Side-chain replacements in a minibinder against an ImmA/IrrE family metallo-endopeptidase

The binder covers a surface of helices and adjoining loops, including a stretch near the N terminus, on an ImmA/IrrE family metallo-endopeptidase from unclassified Candidatus Saccharibacteria. All structures and effects on binding described here are computed predictions, not laboratory measurements.

Target sequence, possibly one domain of the protein: MVANGSPKTYTLESIEKVASDLHRDYADQKSLITIRQLKNLAESIGATVELVVFKPDTVSARVSGEDGSYKIQISESEPLPRQKFSLAHEIGHIILHDVDKEKEFVEYRKPILDYADSSLLYKETQANAFAAALLIPKEDAINVWDSVKDIDDFAEMFEVSKAAAYNRLSNLGLLEL

Starting binder, 74 residues: MLSEDEIAEAMRAALEYARARGLSREETRRFLFAVSETLPPEPPPAPPGSPLAEIHERLAEAGEEDLARRRRRR

In silico complex, binder last:
């Protein structure tokens, strides 16, 4: 209850839980959530999704809000695993952040630590956490990793990049070194 | 209690601290994750009863449950 009560606080665990629940709702209880299912989620919260050619080609995705609706634009030129992450990332901005007030959020191909404007870094971190959990819920990550113990097979099972798979496994403490 | 400007300054300071300590990029990302849990987002208002409003309520409830568990562990 945000409008009438005390300020509410999100935690990384609350983001994790809600993103996992959304995954199960839209992926029919399966470990793999498809880009079509992510589009269904986006539409359910008032967003349209389209593939576009960005110029410059350093942009992976954009979300904007105007006139009470949201628009998610995903780079047509990127491979499917990257498109899935980008879509999940922009959904995270709609859920967690005030897209209309900020006008837009832009995702670049480079890591977020390389972004020039550090004032948005905390919001990008939260959107990445949401996207990772939405694409690869914690329970599914544990179960699949126990089964395959191979990062390439893991990435293929969830249709995500090797980098995204590595980051998820590392953040969950599943990689031993 | 924290304004947007104060949140931005806190994130900038955290990044500068990580750089000064020589943290790797991975260590810096994990550090910023930890700092982010103390700097909550300000979600936009959503129409009551809408799917987005329901998601916001679930986020708030889960967050309060997590914070309550952490306080008990102390």
């Amino acid at each position: 209850m945000v409008a009438n009560g005390s300020p509410k606080t999100y935690t990384l665990e609350s983001i994790e839980k809600v993103a996992s629940d959304l995954h199960r709702d839209y992926a029919d209880q399966k470990s793999l959530i498809t880009i079509r299912q992510l589009k269904n989620l986006a539409e359910s919260i008032g967003a349209t999704v389209e593939l576009v050619v960005f110029k410059p080609d350093t942009v992976s995705a954009r979300v904007s809000g105007e006139d009470g609706s949201y628009k998610i634009q995903i780079s047509e030129s990127e491979p499917l695993p990257r498109q899935k992450f980008s879509l999940a990332h922009e959904i995270g901005h709609i859920i967690l952040h005030d897209v209309d007030k900020e006008k837009e959020f832009v995702e670049y191909r480079k890591p977020i630590l390389d972004y020039a404007d550090s004032s948005l870094l905390y919001k990008e971190t939260q959107a990445n956490a949401f996207a990772a959990a939405l694409l690869i819920p914690k329970e599914d990550a544990i179960n699949v990793w126990d089964s395959v113990k191979d990062i390439d097979d893991f990435a293929e099972m969830f249709e995500v990049s090797k980098a995204a798979a590595y980051n998820r496994l590392s953040n969950l403490g599943l990689l031993e070194l | 209690m924290l304004s947007e400007d104060e949140i931005a300054e806190a994130m900038r300071a955290a990044l500068e601290y990580a750089r000064a300590r020589g943290l790797s990029r991975e260590e810096t990302r994990r550090f910023l994750f930890a700092v982010s849990e103390t700097l909550p987002p300000e979600p936009p208002p959503a129409p009551p009863g809408s799917p987005l409003a329901e998601i916001h309520e679930r986020l708030a409830e889960a967050g309060e449950e997590d914070l309550a568990r952490r306080r008990r562990r102390r």

The binder has three helices, with a proline-rich loop between the second and third. Each variant is made from the best design so far, called the parent sequence, and compared with it. Replacements always refer to binder residues.

The first variant is F33Y, in the second helix, where phenylalanine rests against target L12 and T125. Predicted engagement with the target remains about steady, and the parent is kept. Tyrosine preserves these contacts and also reaches target A129 and N171, suggesting that its hydroxyl fits but adds little.

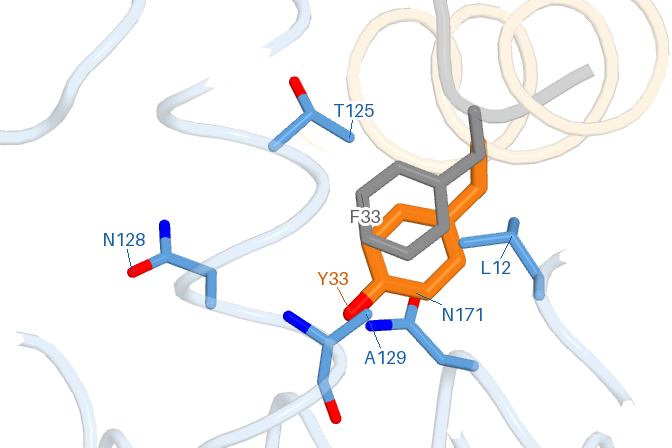
F33Y near target L12, T125, A129 and N171, with the old side chain gray, the new one orange and target residues blue. The close-ups each come from a single predicted structure, whose polar contacts are dashed; the description keeps to bonds found in a majority of the models.

In M11I+G63Q+D66E, the original M11 of the first helix lies against target L121 and Y122. In the third helix, G63 grazes target T9, T11 and S14, while D66 hydrogen-bonds to T11 and touches E13. This variant is a weaker predicted binder and is dropped. Its placement on the target is too uncertain to assign contacts or single out a responsible replacement.

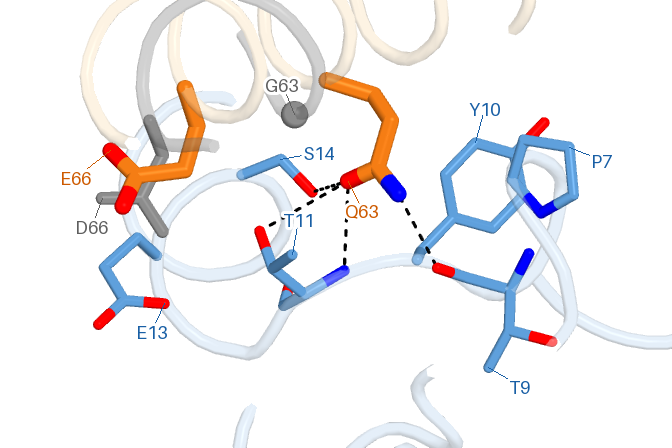
G63Q and D66E near target T9, T11, E13 and S14.

P41F replaces a loop proline that leans on target Y10. The variant behaves as an improved binder in the prediction and becomes the parent. F41 touches target Y10, Y122 and Q126 and forms a backbone-to-backbone hydrogen bond with Y10. The gain plausibly combines broader packing with a backbone NH, which proline lacks, although contacts also shift along the second helix.

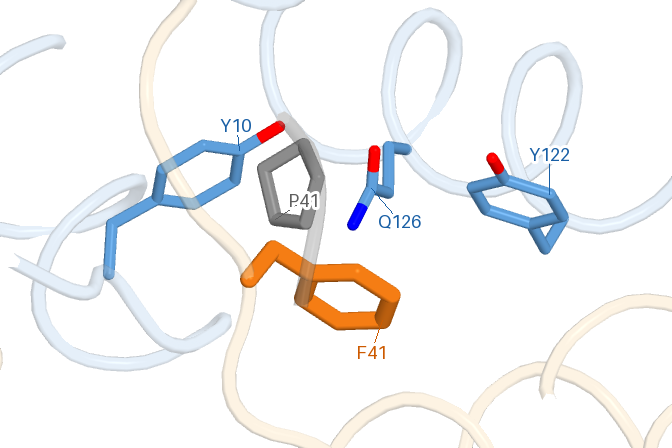
P41F with target Y10, Y122 and Q126, the old binder superimposed on the new pose.

L15W+T28F+P44T changes two helical residues near target L113, which L15 skims and T28 contacts, and a loop proline lying on target L96, H97 and D98. Modelled engagement fades, so the parent stays. W15 and F28 both meet L113, and W15 and T44 hydrogen-bond to the target backbone at L113 and H97, respectively. However, the bond between F41 and target Y10 disappears, as does the contact of M11 with target L121. These losses may outweigh the new bonds, but no replacement is isolated.

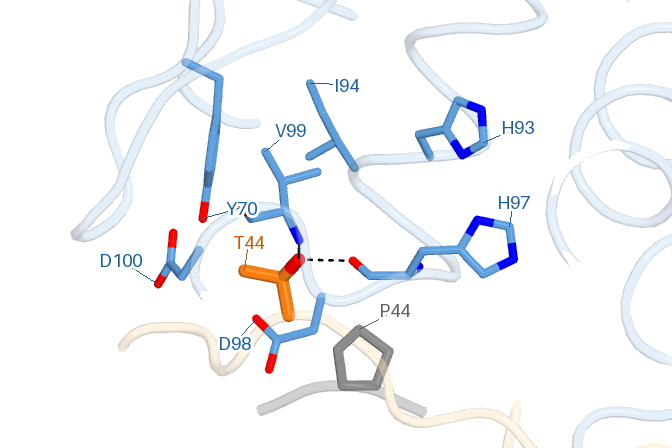
P44T near target Y70, H97 and D98.

F41R exchanges the ring that touches target Y10, Y122 and Q126. Predicted binding is comparable to that of the parent, which is retained. Arginine keeps the backbone bond, lies along both tyrosines and hydrogen-bonds to Y122. Its long stem may substitute for the ring, with the new bond perhaps offset by the nearby positive charge of target K123.

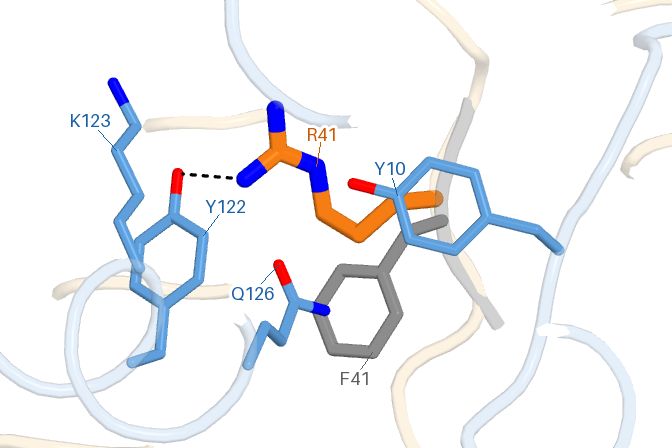
F41R among target Y10, Y122, K123 and Q126.

E57D shortens a third-helix side chain that forms a salt bridge with target K8. The variant is computed to be equivalent to the parent and is not adopted. Aspartate keeps the bridge, presumably because the flexible lysine accommodates either length.

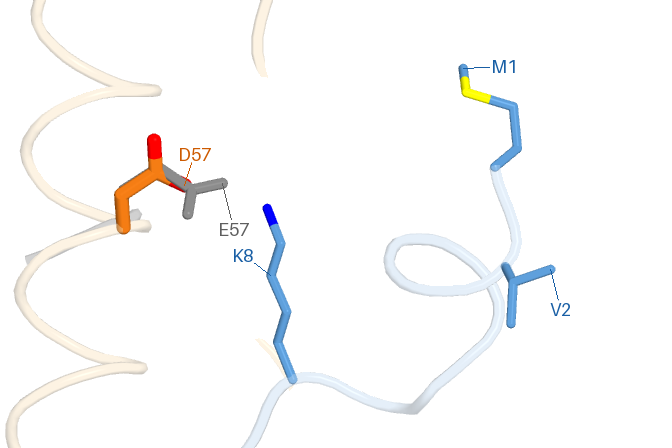
E57D beside target K8.

R30H alters a second-helix residue in marginal contact with target S170, N171 and L177. Engagement likely remains steady in the model, leaving the parent in place. Histidine only brushes S170 and N171, consistent with a peripheral position.

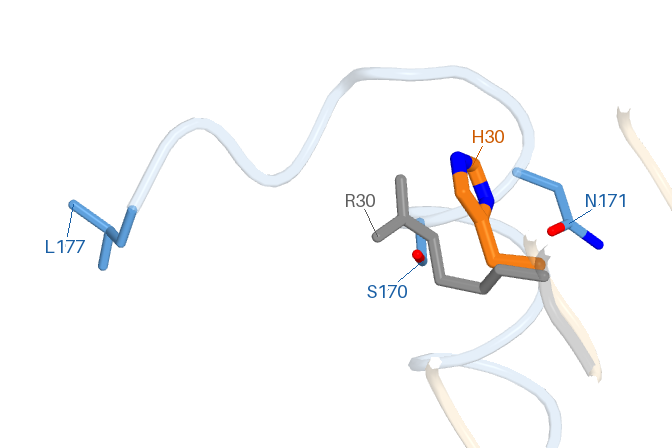
R30H near target S170, N171 and L177.

F33H replaces a ring that, in the current parent, contacts target L12 and N171. Predicted binding is similar, and phenylalanine stays. The smaller, more polar histidine touches N171 but no longer L12, so that hydrophobic contact appears dispensable.

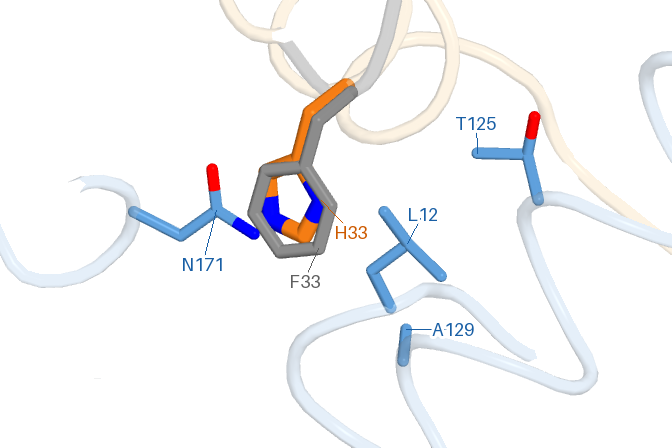
F33H near target L12, T125, A129 and N171.

R25Q+E57Q neutralizes the binder side of salt bridges from R25 in the second helix to target D114, and from E57 to target K8. The variant behaves like the parent in the prediction and is set aside. Q25 hydrogen-bonds to D114, while Q57 scarcely reaches K8. Neither charge seems essential, perhaps because water competes for such pairs.

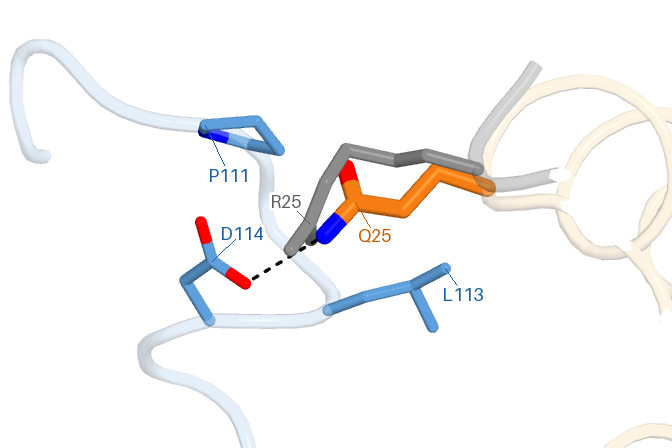
R25Q near target P111, L113 and D114.

F41L+I55L+E57V changes the loop ring contacting target Y10, Y122 and Q126, a third-helix isoleucine against target L22 and I95, and the partner of target K8. Expected engagement is essentially unchanged, and the parent is kept. L41 retains the backbone bond and touches Y10 and Q126, L55 meets the same residues as isoleucine, and V57 has no lasting contact. Leucine apparently supplies adequate nonpolar surface at both sites, at least in this combination.

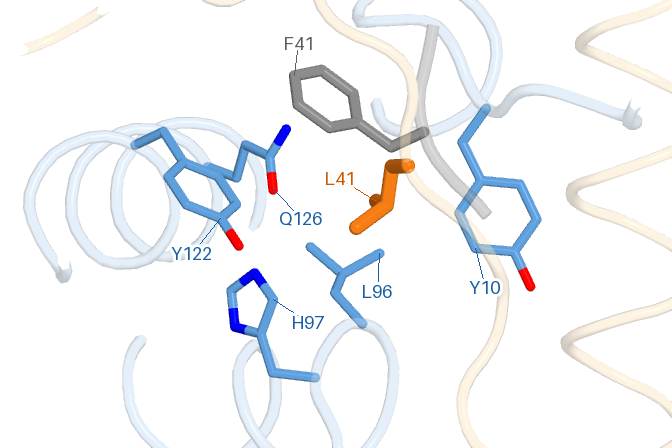
F41L near target Y10, Y122 and Q126.

In P40V+E54R+H56R, loop residue P40 rests on target T9. In the third helix, E54 has no persistent partner on the target and H56 hydrogen-bonds to the backbone of target I95. Predicted binding is stronger, and all three replacements are carried forward. V40 still touches T9, R54 remains unengaged, and R56 bonds to the backbone of both I94 and I95. Binder P43 also gains contact with target T9, and L52 with target I94. Arginine is well suited to reaching neighboring carbonyls, but its contribution cannot be separated from the others.

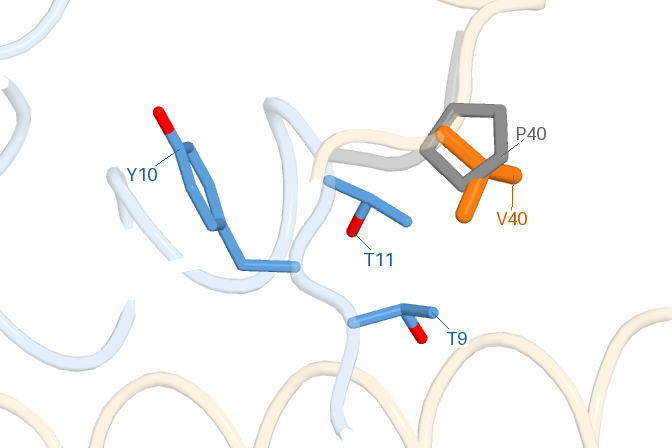
P40V beside target T9, Y10 and T11.

F33L+I55M replaces the residues contacting target L12 and N171, and target L22 and I95, respectively. The modelled variant is an equivalent binder and is not retained. L33 touches only N171, whereas M55 extends to target I45 as well as its previous partners. Position 55 seems to accept differently shaped hydrophobic side chains.

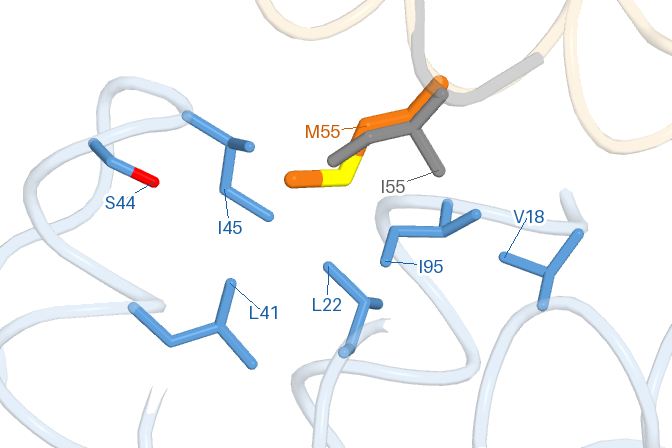
I55M among target L22, I45 and I95.

A10I+F33Y combines a first-helix site lacking stable target contact with the ring against target L12 and N171. Predicted engagement intensifies, and this variant becomes the parent. I10 makes no lasting contact, and Y33 has the same partners as phenylalanine, so the contacts do not explain the gain. F33Y alone was neutral in an earlier parent, which leaves open an indirect effect of I10 or a dependence on the intervening changes.

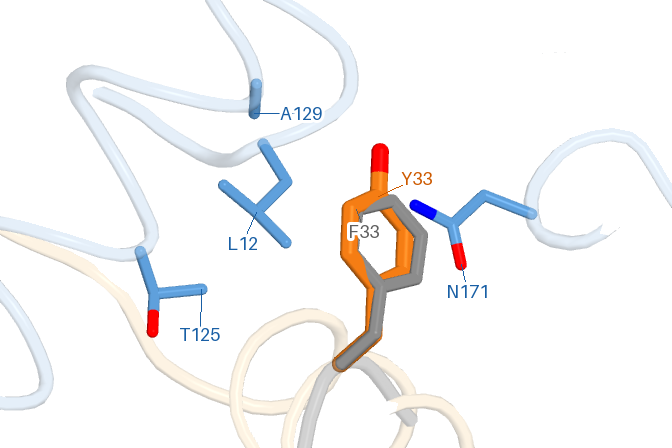
F33Y beside target L12, T125, A129 and N171.

F41H replaces the loop phenylalanine lying against target Y10, Y122 and Q126. It is a weaker predicted binder, and the parent stands. Histidine keeps these contacts and the backbone bond, and even adds a hydrogen bond to Q126, so the contacts alone give no explanation. One possibility is that its compact polar ring offers less nonpolar surface than phenylalanine, leucine or the stem of arginine.

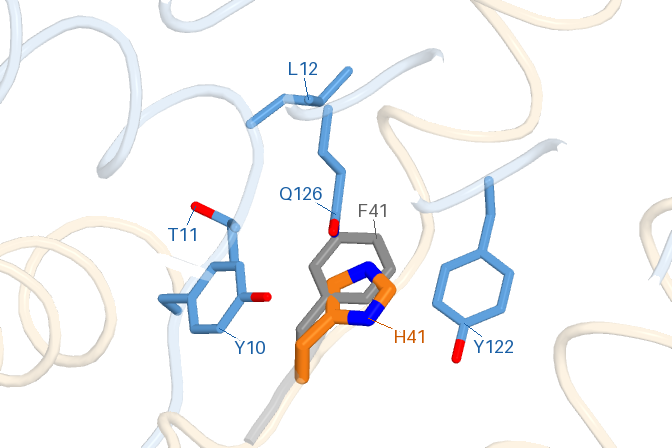
F41H among target Y10, Y122 and Q126.

R29K changes a second-helix arginine that touches and hydrogen-bonds to target N167. The variant is computed to match the parent and is not taken forward. Lysine lies against target L113 instead. Binder E26 loses a hydrogen bond to target S170 while R30 gains one to its backbone, suggesting that this polar patch can trade partners at little cost.

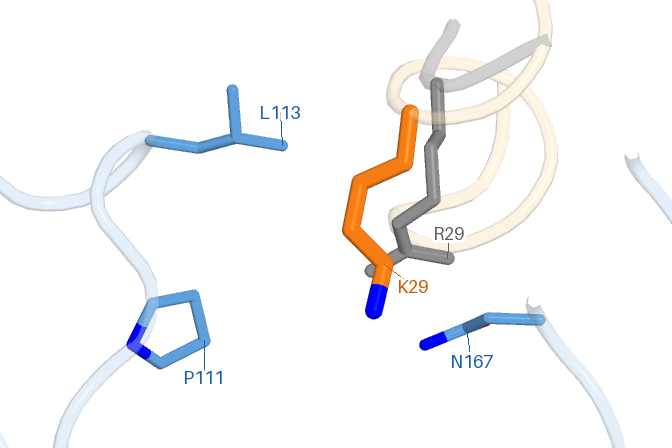
R29K near target P111, L113 and N167.

P43F replaces a loop proline lying along target K8, T9 and Y10. Modelled engagement declines, and the variant is discarded. F43 gains a backbone-to-backbone hydrogen bond with K8 and touches K8 and Y10, but not T9. Binder P44 also loses contact with target L96, and L67 with target T11, so the bulky ring may displace its surroundings.

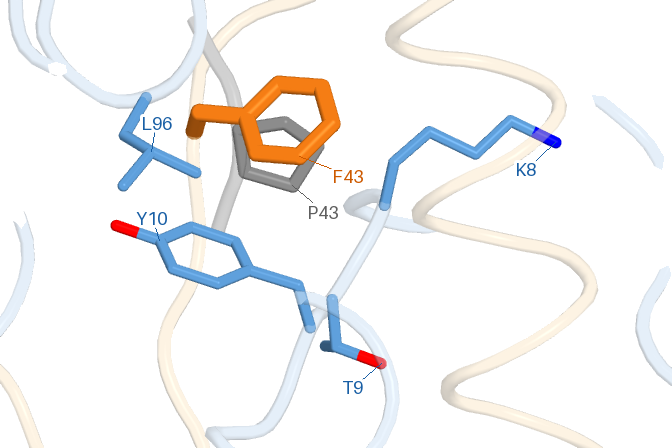
P43F near target K8, T9, Y10 and L96.

P43V replaces the same proline against target K8, T9 and Y10. Predicted binding is stronger, and valine is kept. V43 makes the backbone bond with K8 while preserving contact with all three residues. Binder E42 now touches target P7, and R56 adds a bond to the backbone of target H97. Valine probably provides the NH without the crowding of phenylalanine, and its branched shape suits an extended backbone.

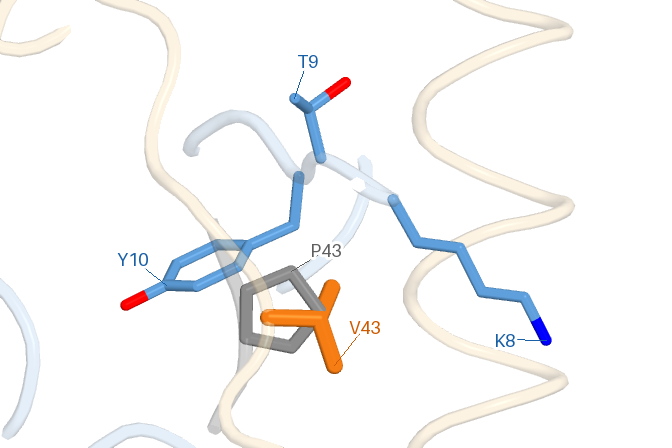
P43V along target K8, T9 and Y10.

This last variant is the best overall, carrying A10I+F33Y+P40V+P41F+P43V+E54R+H56R. It is predicted to bind far better than the starting design, and its interface is modelled with confidence.

Final binder: MLSEDEIAEIMRAALEYARARGLSREETRRFLYAVSETLVFEVPPAPPGSPLARIRERLAEAGEEDLARRRRRR

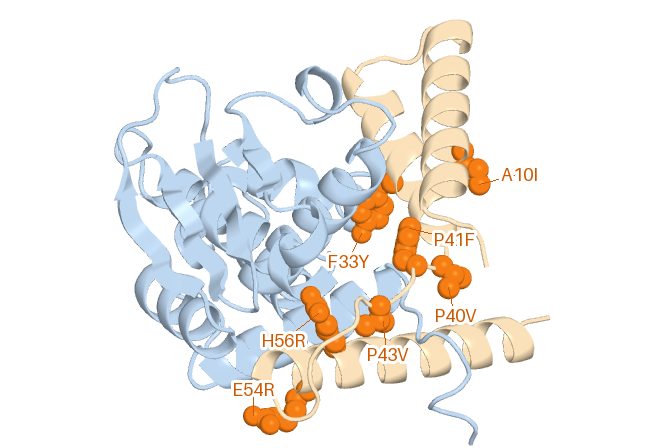
The final complex, with the target pale blue, the binder pale orange and side chains that differ from the start as orange spheres.

For this target, the predictions favor a loop that hydrogen-bonds to the backbone of target K8 and Y10 through non-proline residues at binder positions 43 and 41. Position 43 prefers compact valine. Position 41 suits phenylalanine against target Y10, Y122 and Q126, with arginine tolerated and leucine acceptable in combination. Hydrophobic side chains form much of the remaining modelled interface: binder I7, M11 and L32 cover target L121 and Y122, while L52, I55 and L59 cover the patch around target V18, L22, I95 and L96. Of these, only position 55 was shown to accept alternatives, and only alongside other changes. Arginine at 56, adopted as part of a group, reaches the backbone of target I94, I95 and H97. Binder positions 25, 29, 30, 33 and 57 appear permissive. The predictions disfavor histidine at 41, a bulky ring at 43, and the combinations M11I+G63Q+D66E and L15W+T28F+P44T, and they suggest that an added hydrogen bond is of little use when it costs the surrounding fit.